Mutating a minibinder against a ChsH2 OB-fold protein

How do you hold on to a surface made of β-strands and studded with tyrosines? Exposed backbone needs hydrogen-bond partners to replace water, while aromatic rings offer nonpolar faces alongside polar hydroxyls. That was the problem posed by the ChsH2 C-terminal OB-fold domain-containing protein from unclassified Bacillota. Every structure and binding effect described here was predicted by computation, and none was measured.

Target sequence: MDKVELIHLREDVDLPYSWAAGRYGSMMLKALRDRKVILGNRCPQCNKVYVPPRVVCGPCFVPPTEMVELSPAGTLAGYSVVNYPFIDPETGLKRPVPYTYAYIKLDGCDSYLSHLVDETDPNRLYPGVPVEAVFRPDGERVGRLQDILHFRVVD

Starting binder, 90 residues: GIDYDLELEIDEDNYLYMDLEVPERGMSVTVAQPADMEVHIPLSDDEDSFTIGFDEDGDPFLAVSSDDEELVEMLEDVYEEMEEFRDERR

Folding the sequences together gives this model.
């Protein structure tokens, strides 16, 4: 167990949810672009299902080799509502605020996907609330995580 | 330094509720999530950000990438307040 007290002026913070480039990541992005499917992978030893797909199952130290098509539906595990307007230095435009970043537990998945949710009212945001992915329309997906526009709270 | 207001609570189900307000910067963050997940806040489109939270043993951590020295100092004060919060719960 590590206590971490880091001061960085620009770079080099390894975030737990940073995407690793690689074969499985590419498969997920292609599946989003081409089939409108969220792809994860399953560990053959412990049967845990990961999204985004991982190159190694942490507890088992083996690759999760079975690719799994995941439901676009899930539940909210946690959220952060952020009101901090940035001005994009290249465009001079403010980013819209407030916005909600959330941890989504997709049905059938044992890990979390971090993504935008299009709800900012705390009365509608609670752990366990059903959410579902809203995808970029056919012909407009480009093979990026933003091909999922956001998750919406299911009424 | 920058003035801020921080409210923290971890409930019986190990859920973190955090409100951070920084009026001088027009910043507020409202968080509700399991206490063993980090809070990650982007500060710019250039990958400047901070990450704050409690680890699996309940010890606070802070990771920050920013050239805003006053904000970094404020976040260190927030981290120290999180240490006091942890100590009061023991």
């Amino acid at each position: 167990m590590d206590k971490v007290e880091l001061i960085h002026l620009r770079e080099d913070v390894d975030l737990p949810y940073s995407w690793a480039a690689g074969r499985y990541g590419s498969m997920m992005l292609k599946a989003l672009r081409d089939r409108k499917v969220i792809l994860g992978n399953r560990c053959p030893q412990c049967n845990k299902v990961y999204v985004p797909p991982r190159v190694v199952c942490g507890p088992c130290f083996v690759p999760p080799t079975e690719m799994v098509e995941l439901s676009p539906a899930g539940t909210l595990a946690g959220y952060s509502v952020v009101n901090y307007p940035f001005i994009d230095p290249e465009t001079g435009l403010k980013r819209p605020v407030p916005y909600t970043y959330a941890y989504i537990k997709l049905d059938g998945c044992d890990s979390y996907l971090s993504h935008l949710v299009d709800e900012t009212d705390p009365n509608r945001l609670y752990p366990g609330v059903p959410v579902e992915a809203v995808f970029r329309p056919d012909g407009e997906r480009v093979g990026r995580l933003q091909d999922i526009l956001h998750f919406r709270v299911v009424d | 330094g920058i003035d801020y207001d921080l409210e923290l609570e971890i409930d019986e189900d190990n859920y973190l509720y955090m409100d951070l307000e920084v009026p001088e910067r027009g910043m507020s963050v409202t968080v509700a999530q399991p206490a063993d997940m980090e809070v990650h806040i982007p500060l710019s489109d250039d990958e400047d950000s901070f990450t704050i939270g409690f680890d699996e043993d309940g010890d606070p951590f802070l990771a920050v990438s920013s050239d805003d020295e006053e904000l970094v100092e404020m976040l260190e004060d927030v981290y120290e307040e999180m240490e006091e919060f942890r100590d009061e719960r023991r």

In the starting model, the binder's third strand paired with the target, with backbone hydrogen bonds running from binder Ser28, Thr30 and Ala32 to target Asn83, Val81 and Tyr79, respectively. All mutations below were in the binder, and residues belong to the binder unless marked as the target's. Each trial was built on, and compared with, the best design so far.

Trial 1. For Pro42→Phe with Asp57→Tyr, the predicted effect was negative. Pro42, in the fourth strand, had only grazed target Tyr84, Phe86 and Tyr99, and loop residue Asp57 had no stable partner. The variant could not be placed reliably on the target. Losing proline's backbone restraint or adding bulky rings may have been responsible. The starting design was kept.

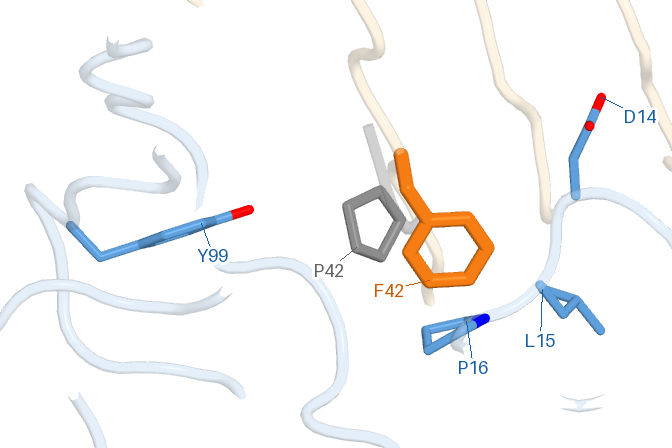
Pro42→Phe near target Asp14, Leu15, Pro16 and Tyr99, with the old side chain gray, the new one orange and target residues blue. Only one of the repeated predictions is pictured each time, with dashes for its possible hydrogen bonds; the text goes by what most predictions agree on, which may be fewer bonds.

Trial 2. Met37→Arg, Asp46→Leu and Glu76→Asn were together computed to be unfavorable. Met37 had rested against target Tyr103 and Tyr112 from a loop, while the other two positions lacked lasting contacts. No dependable complex emerged, and the mutations were dropped. A charged group may suit that aromatic patch less well than methionine's flexible, nonpolar chain.

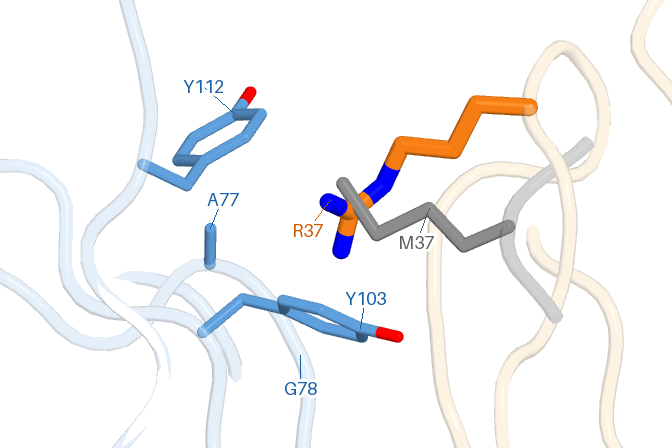
Met37→Arg with target Ala77, Gly78, Tyr103 and Tyr112.

Trial 3. Tyr15→Leu plus Ala32→Leu was expected to hurt. Tyr15, in the second strand, had hydrogen-bonded to the backbone of target Ala77 and leaned on target Pro127, and Ala32 lay against target Tyr79. Leucine has no hydroxyl to make such a bond, but the variant's placement was too uncertain to blame either site. The start remained the best design so far.

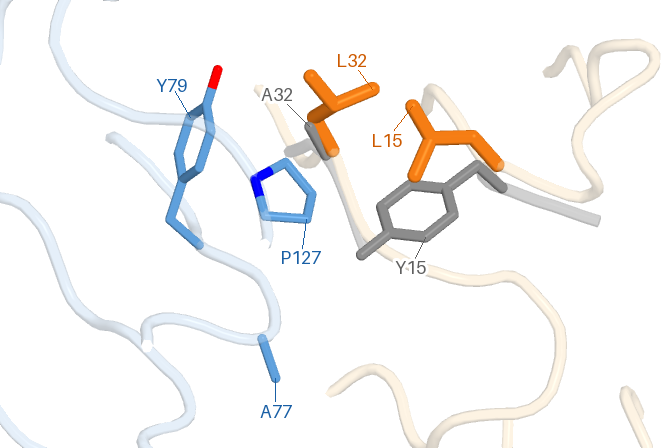
Ala32→Leu and Tyr15→Leu with target Ala77, Tyr79 and Pro127.

Trial 4. Ala32→Val with Asp46→His was predicted to be helpful, and both were carried forward. Val32 kept the backbone bond and side-chain contact with target Tyr79 and also reached target Pro127, while His46 merely brushed target Pro89. As the binder shifted, Asp45 met target Ile87 and Val31 eased away from target Ser80. Valine favors strands and adds nonpolar surface, which plausibly suited this spot, though it was not tested alone.

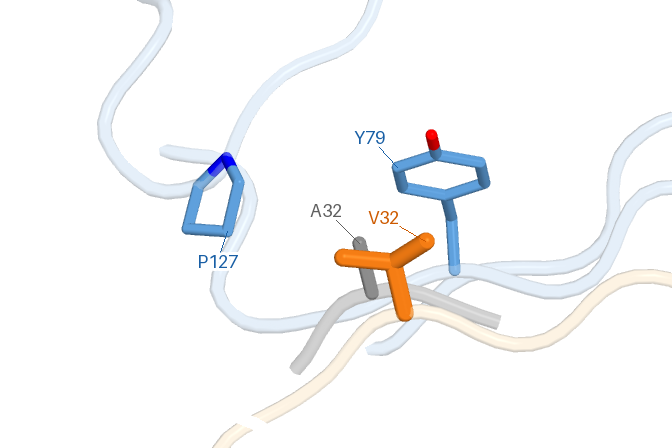
Ala32→Val with target Tyr79 and Pro127.

Trial 5. The reversal Val32→Ala, combined with Ser49→Leu, had a negative predicted effect and was discarded. It removed the methyl groups that had extended position 32 to target Pro127, and the binding mode became uncertain. Ser49, in the fifth strand, had no regular target contact, but its replacement could also have contributed.

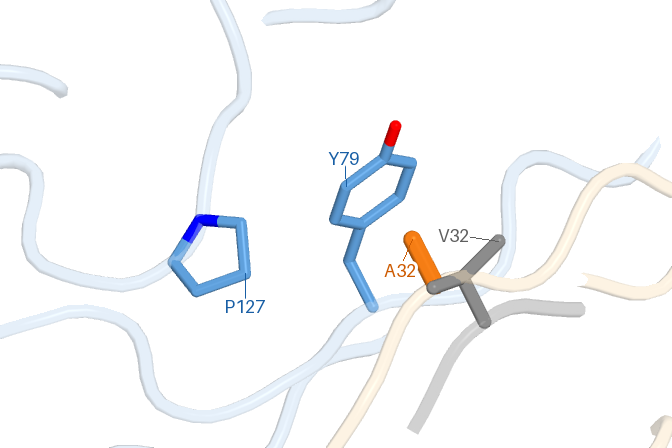
Val32→Ala with target Tyr79 and Pro127.

Trial 6. Thr30→Ile, His46→Asp and Tyr79→Phe (the binder's own Tyr79, in its helix) were predicted to be harmless, with no real gain. Ile30 preserved the backbone bond to target Val81, which needs no side-chain hydroxyl. Asp46 lost the faint touch on target Pro89, and position 79 stayed off the interface. A shift brought Ala63 to target Ile7, and Val64 and Val72 to target Leu6, without net benefit. The trial 4 design stayed.

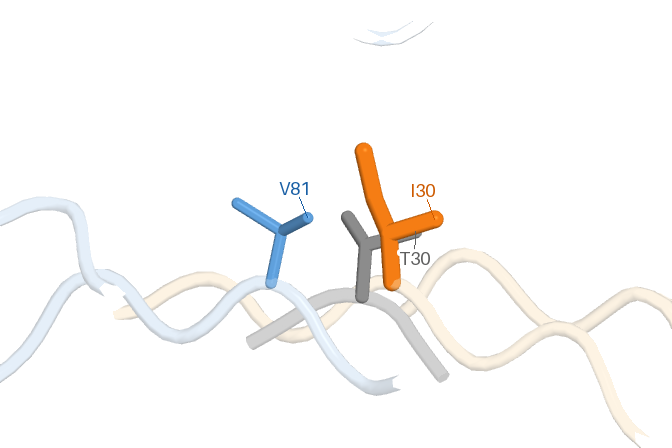
Thr30→Ile with target Val81.

Trial 7. The combination Val31→Asn, Val32→Trp and Met37→His was computed to be unfavorable. Val31 had sat loosely by target Tyr79 and Ser80, Val32 against target Tyr79 and Pro127, and Met37 against target Tyr103 and Tyr112. No trustworthy arrangement was found for the variant, so it was set aside. Asparagine's weak strand preference, tryptophan's bulk and histidine's polarity were all possible causes.

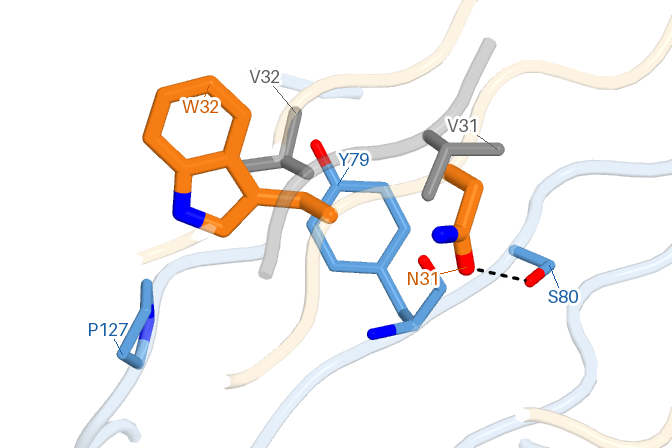
Val32→Trp and Val31→Asn with target Tyr79, Ser80 and Pro127.

Trial 8. Met27→Ile, Leu62→Gln and Ser66→Asp were expected to hurt as a set, and none was kept. Only Met27, in the third strand, had a steady partner, target Tyr84. Branched isoleucine may follow a ring's surface less easily than methionine, but the model was too uncertain to show it.

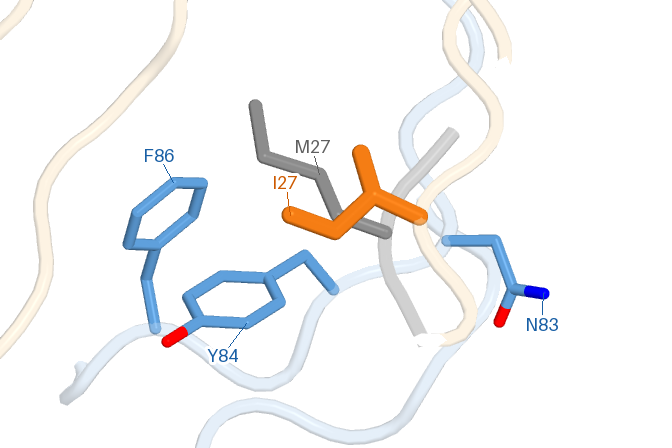
Met27→Ile with target Asn83, Tyr84 and Phe86.

Trial 9. For Val32→Tyr with Gln33→Ala, the predicted effect was positive, giving a new best design so far. Tyr32 retained valine's contacts with target Tyr79 and Pro127. Ala33 stayed loosely near target Ala77 and Gly78, shedding glutamine's slight contact with target Tyr103. The binder moved: Tyr15 bonded to the backbone of target Ala77, Val39 settled against target Tyr103, and Pro42 gained a backbone hydrogen bond to target Tyr99, while Asp45 left target Ile87. Trimming position 33 may have allowed this reseating.

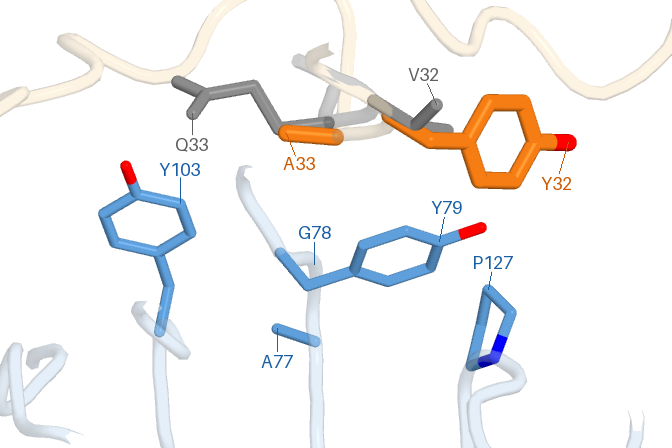
Val32→Tyr and Gln33→Ala with target Ala77, Gly78, Tyr79, Tyr103 and Pro127.

Trial 10. His40→Asn with Glu76→Leu was predicted to be harmful and was not adopted. Asn40, in the fourth strand, kept histidine's backbone hydrogen bond to target Tyr103, whereas Leu76, in the helix, lost glutamate's contact with target Leu6. That loss or the missing histidine ring might have mattered.

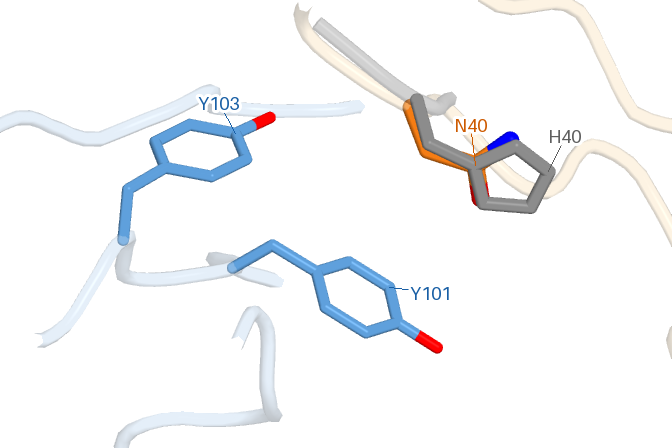
His40→Asn with target Tyr101 and Tyr103.

Trial 11. Ala33→Pro and Phe61→Leu were computed to be strongly unfavorable, so the trial 9 design stood. Ala33 had lightly touched target Ala77 and Gly78, and loop residue Phe61 had lain against target Glu5. The variant had no reliable placement. Proline lacks a backbone NH and could have distorted the strand beside the paired position 32, although losing the phenyl ring may also have counted.

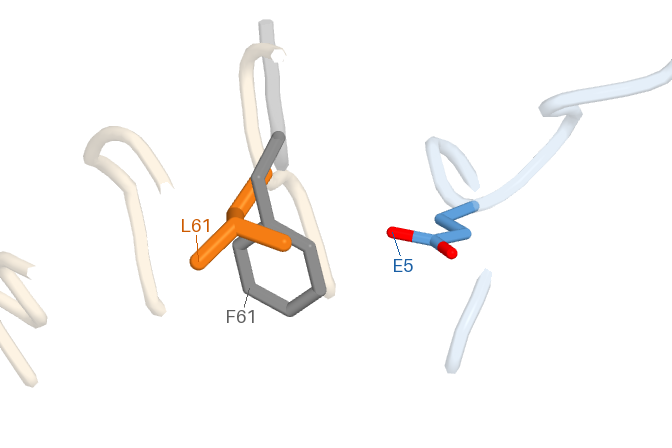
Phe61→Leu with target Glu5, the variant laid onto the earlier design's pose.

Trial 12. Tyr32→Val, Ser44→Gly and Asp67→Glu were together expected to help, and all were retained. Val32 held the same target partners as tyrosine, so the ring seemed dispensable. Gly44 traded serine's contact with target Phe86 for slight ones with target Tyr84, Phe86, Arg95 and Tyr99, and Glu67 lost a marginal contact with target Arg10. Glu38 gained a backbone hydrogen bond to target Tyr103, while Tyr15's bond to target Ala77 and Glu76's contact with target Leu6 disappeared. Glycine may have let its loop fit more comfortably.

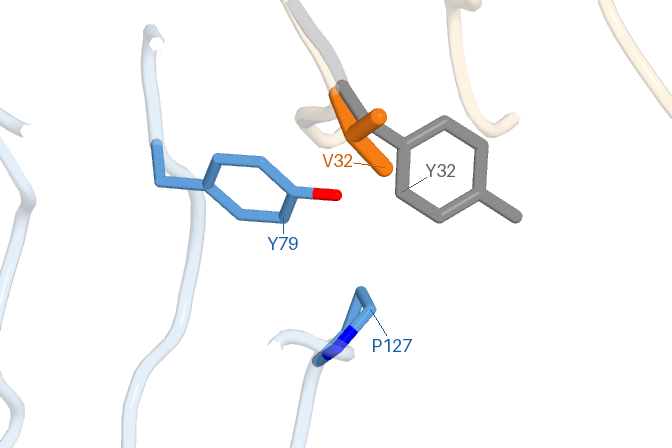
Tyr32→Val with target Tyr79 and Pro127.

Trial 13. Leu62→Asp with Glu76→Asp was computed to be favorable and became the best design so far. Both old side chains had touched target Ile7. Neither aspartate had a steady partner, and the binder shifted. These contacts did not explain the gain, though they suggested that touching target Ile7 was unnecessary.

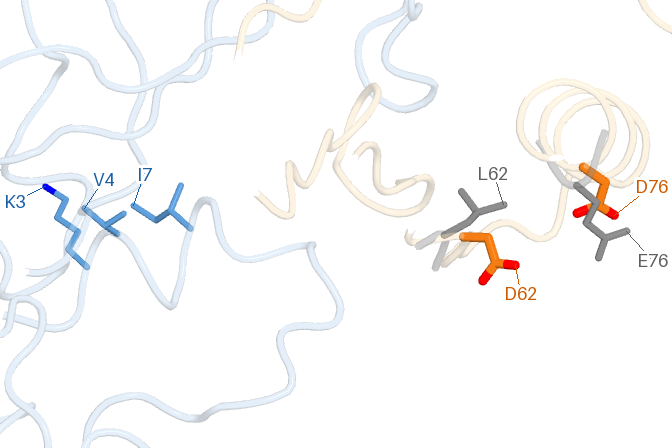
Leu62→Asp and Glu76→Asp with target Lys3, Val4 and Ile7.

Trial 14. The predicted effect of Met37→Tyr, Ile41→His and Pro42→Asp was negative, and they were rejected. Tyr37 touched and hydrogen-bonded to target Tyr112 but gave up target Tyr103. His41 lost isoleucine's contact with target Ser80, and Asp42 lost both proline's backbone bond to target Tyr99 and its contact with target Tyr101. The binder sat in a different pose, and the new hydrogen bond apparently could not offset the fourth strand's losses.

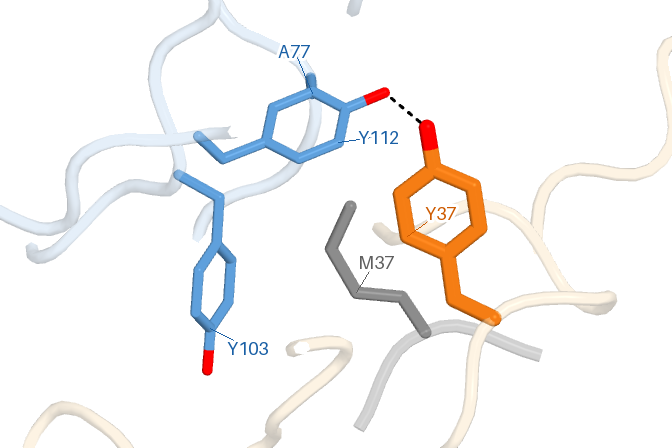
Met37→Tyr with target Ala77, Tyr103 and Tyr112.

Trial 15. Val32→Tyr with His40→Gln was predicted to be very harmful, and neither was kept. Both positions retained their contacts. A shift restored Tyr15's bond to target Ala77 and Val31's contact with target Ser80, but broke Pro42's bond to target Tyr99 and separated Asp45 from target Phe86. Since Tyr32 had been part of a gain in trial 9, suspicion fell on Gln40, although tyrosine may simply have fitted this later design less well.

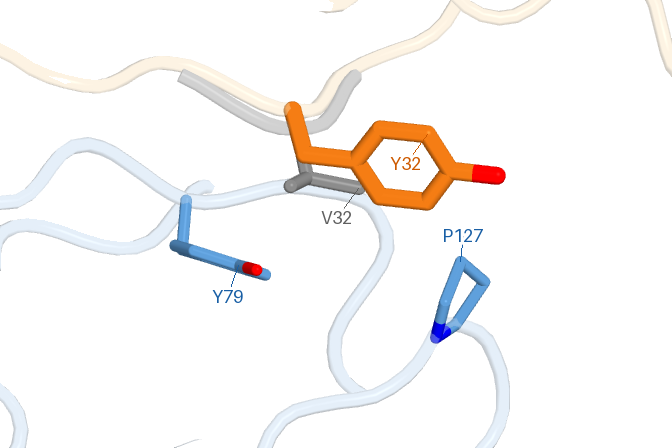
Val32→Tyr with target Tyr79 and Pro127.

The overall best was the trial 13 design, predicted to bind far better than the start and modelled with a confident interface. It carried Ala32→Val, Gln33→Ala, Ser44→Gly, Asp46→His, Leu62→Asp, Asp67→Glu and Glu76→Asp.

Final binder: GIDYDLELEIDEDNYLYMDLEVPERGMSVTVVAPADMEVHIPLGDHEDSFTIGFDEDGDPFDAVSSEDEELVEMLDDVYEEMEEFRDERR

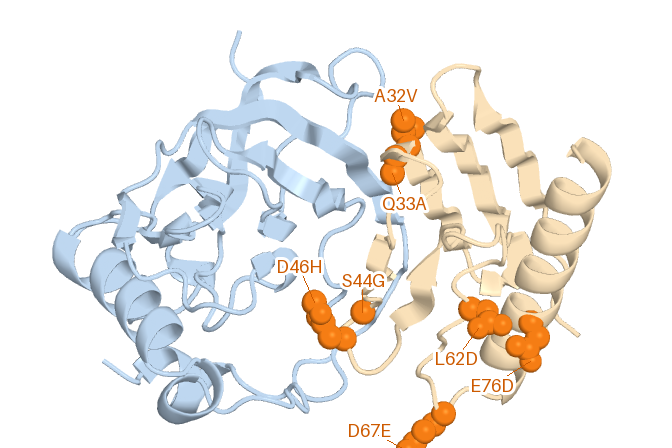
The whole final complex, with the target pale blue, the binder pale orange and side chains that differ from the start as orange spheres.

So what does this target want? The predictions favored a binder strand paired through positions 28, 30 and 32 with target Asn83, Val81 and Tyr79. Position 30 accepted threonine or isoleucine, and position 32 suited valine, or in one setting tyrosine, against target Tyr79 and Pro127. Nonpolar side chains covered much of the rest: Met27 and Leu43 on target Tyr84, Val29 on target Val82, Met37 and Val39 on target Tyr103, Ile41 on target Ser80, Pro42 on target Tyr101, and Tyr15's ring on target Pro127. The target's tyrosines also took hydrogen bonds, Tyr103 from the backbone of binder Glu38 and His40, Tyr99 from that of Pro42, Tyr101 from His46 and Tyr84 from Asp48.

The better designs had small residues at 33 and 44. The predictions argued against proline at 33 and against replacing Met37, His40 or Pro42, with the caution that each of these changes was only tried alongside others.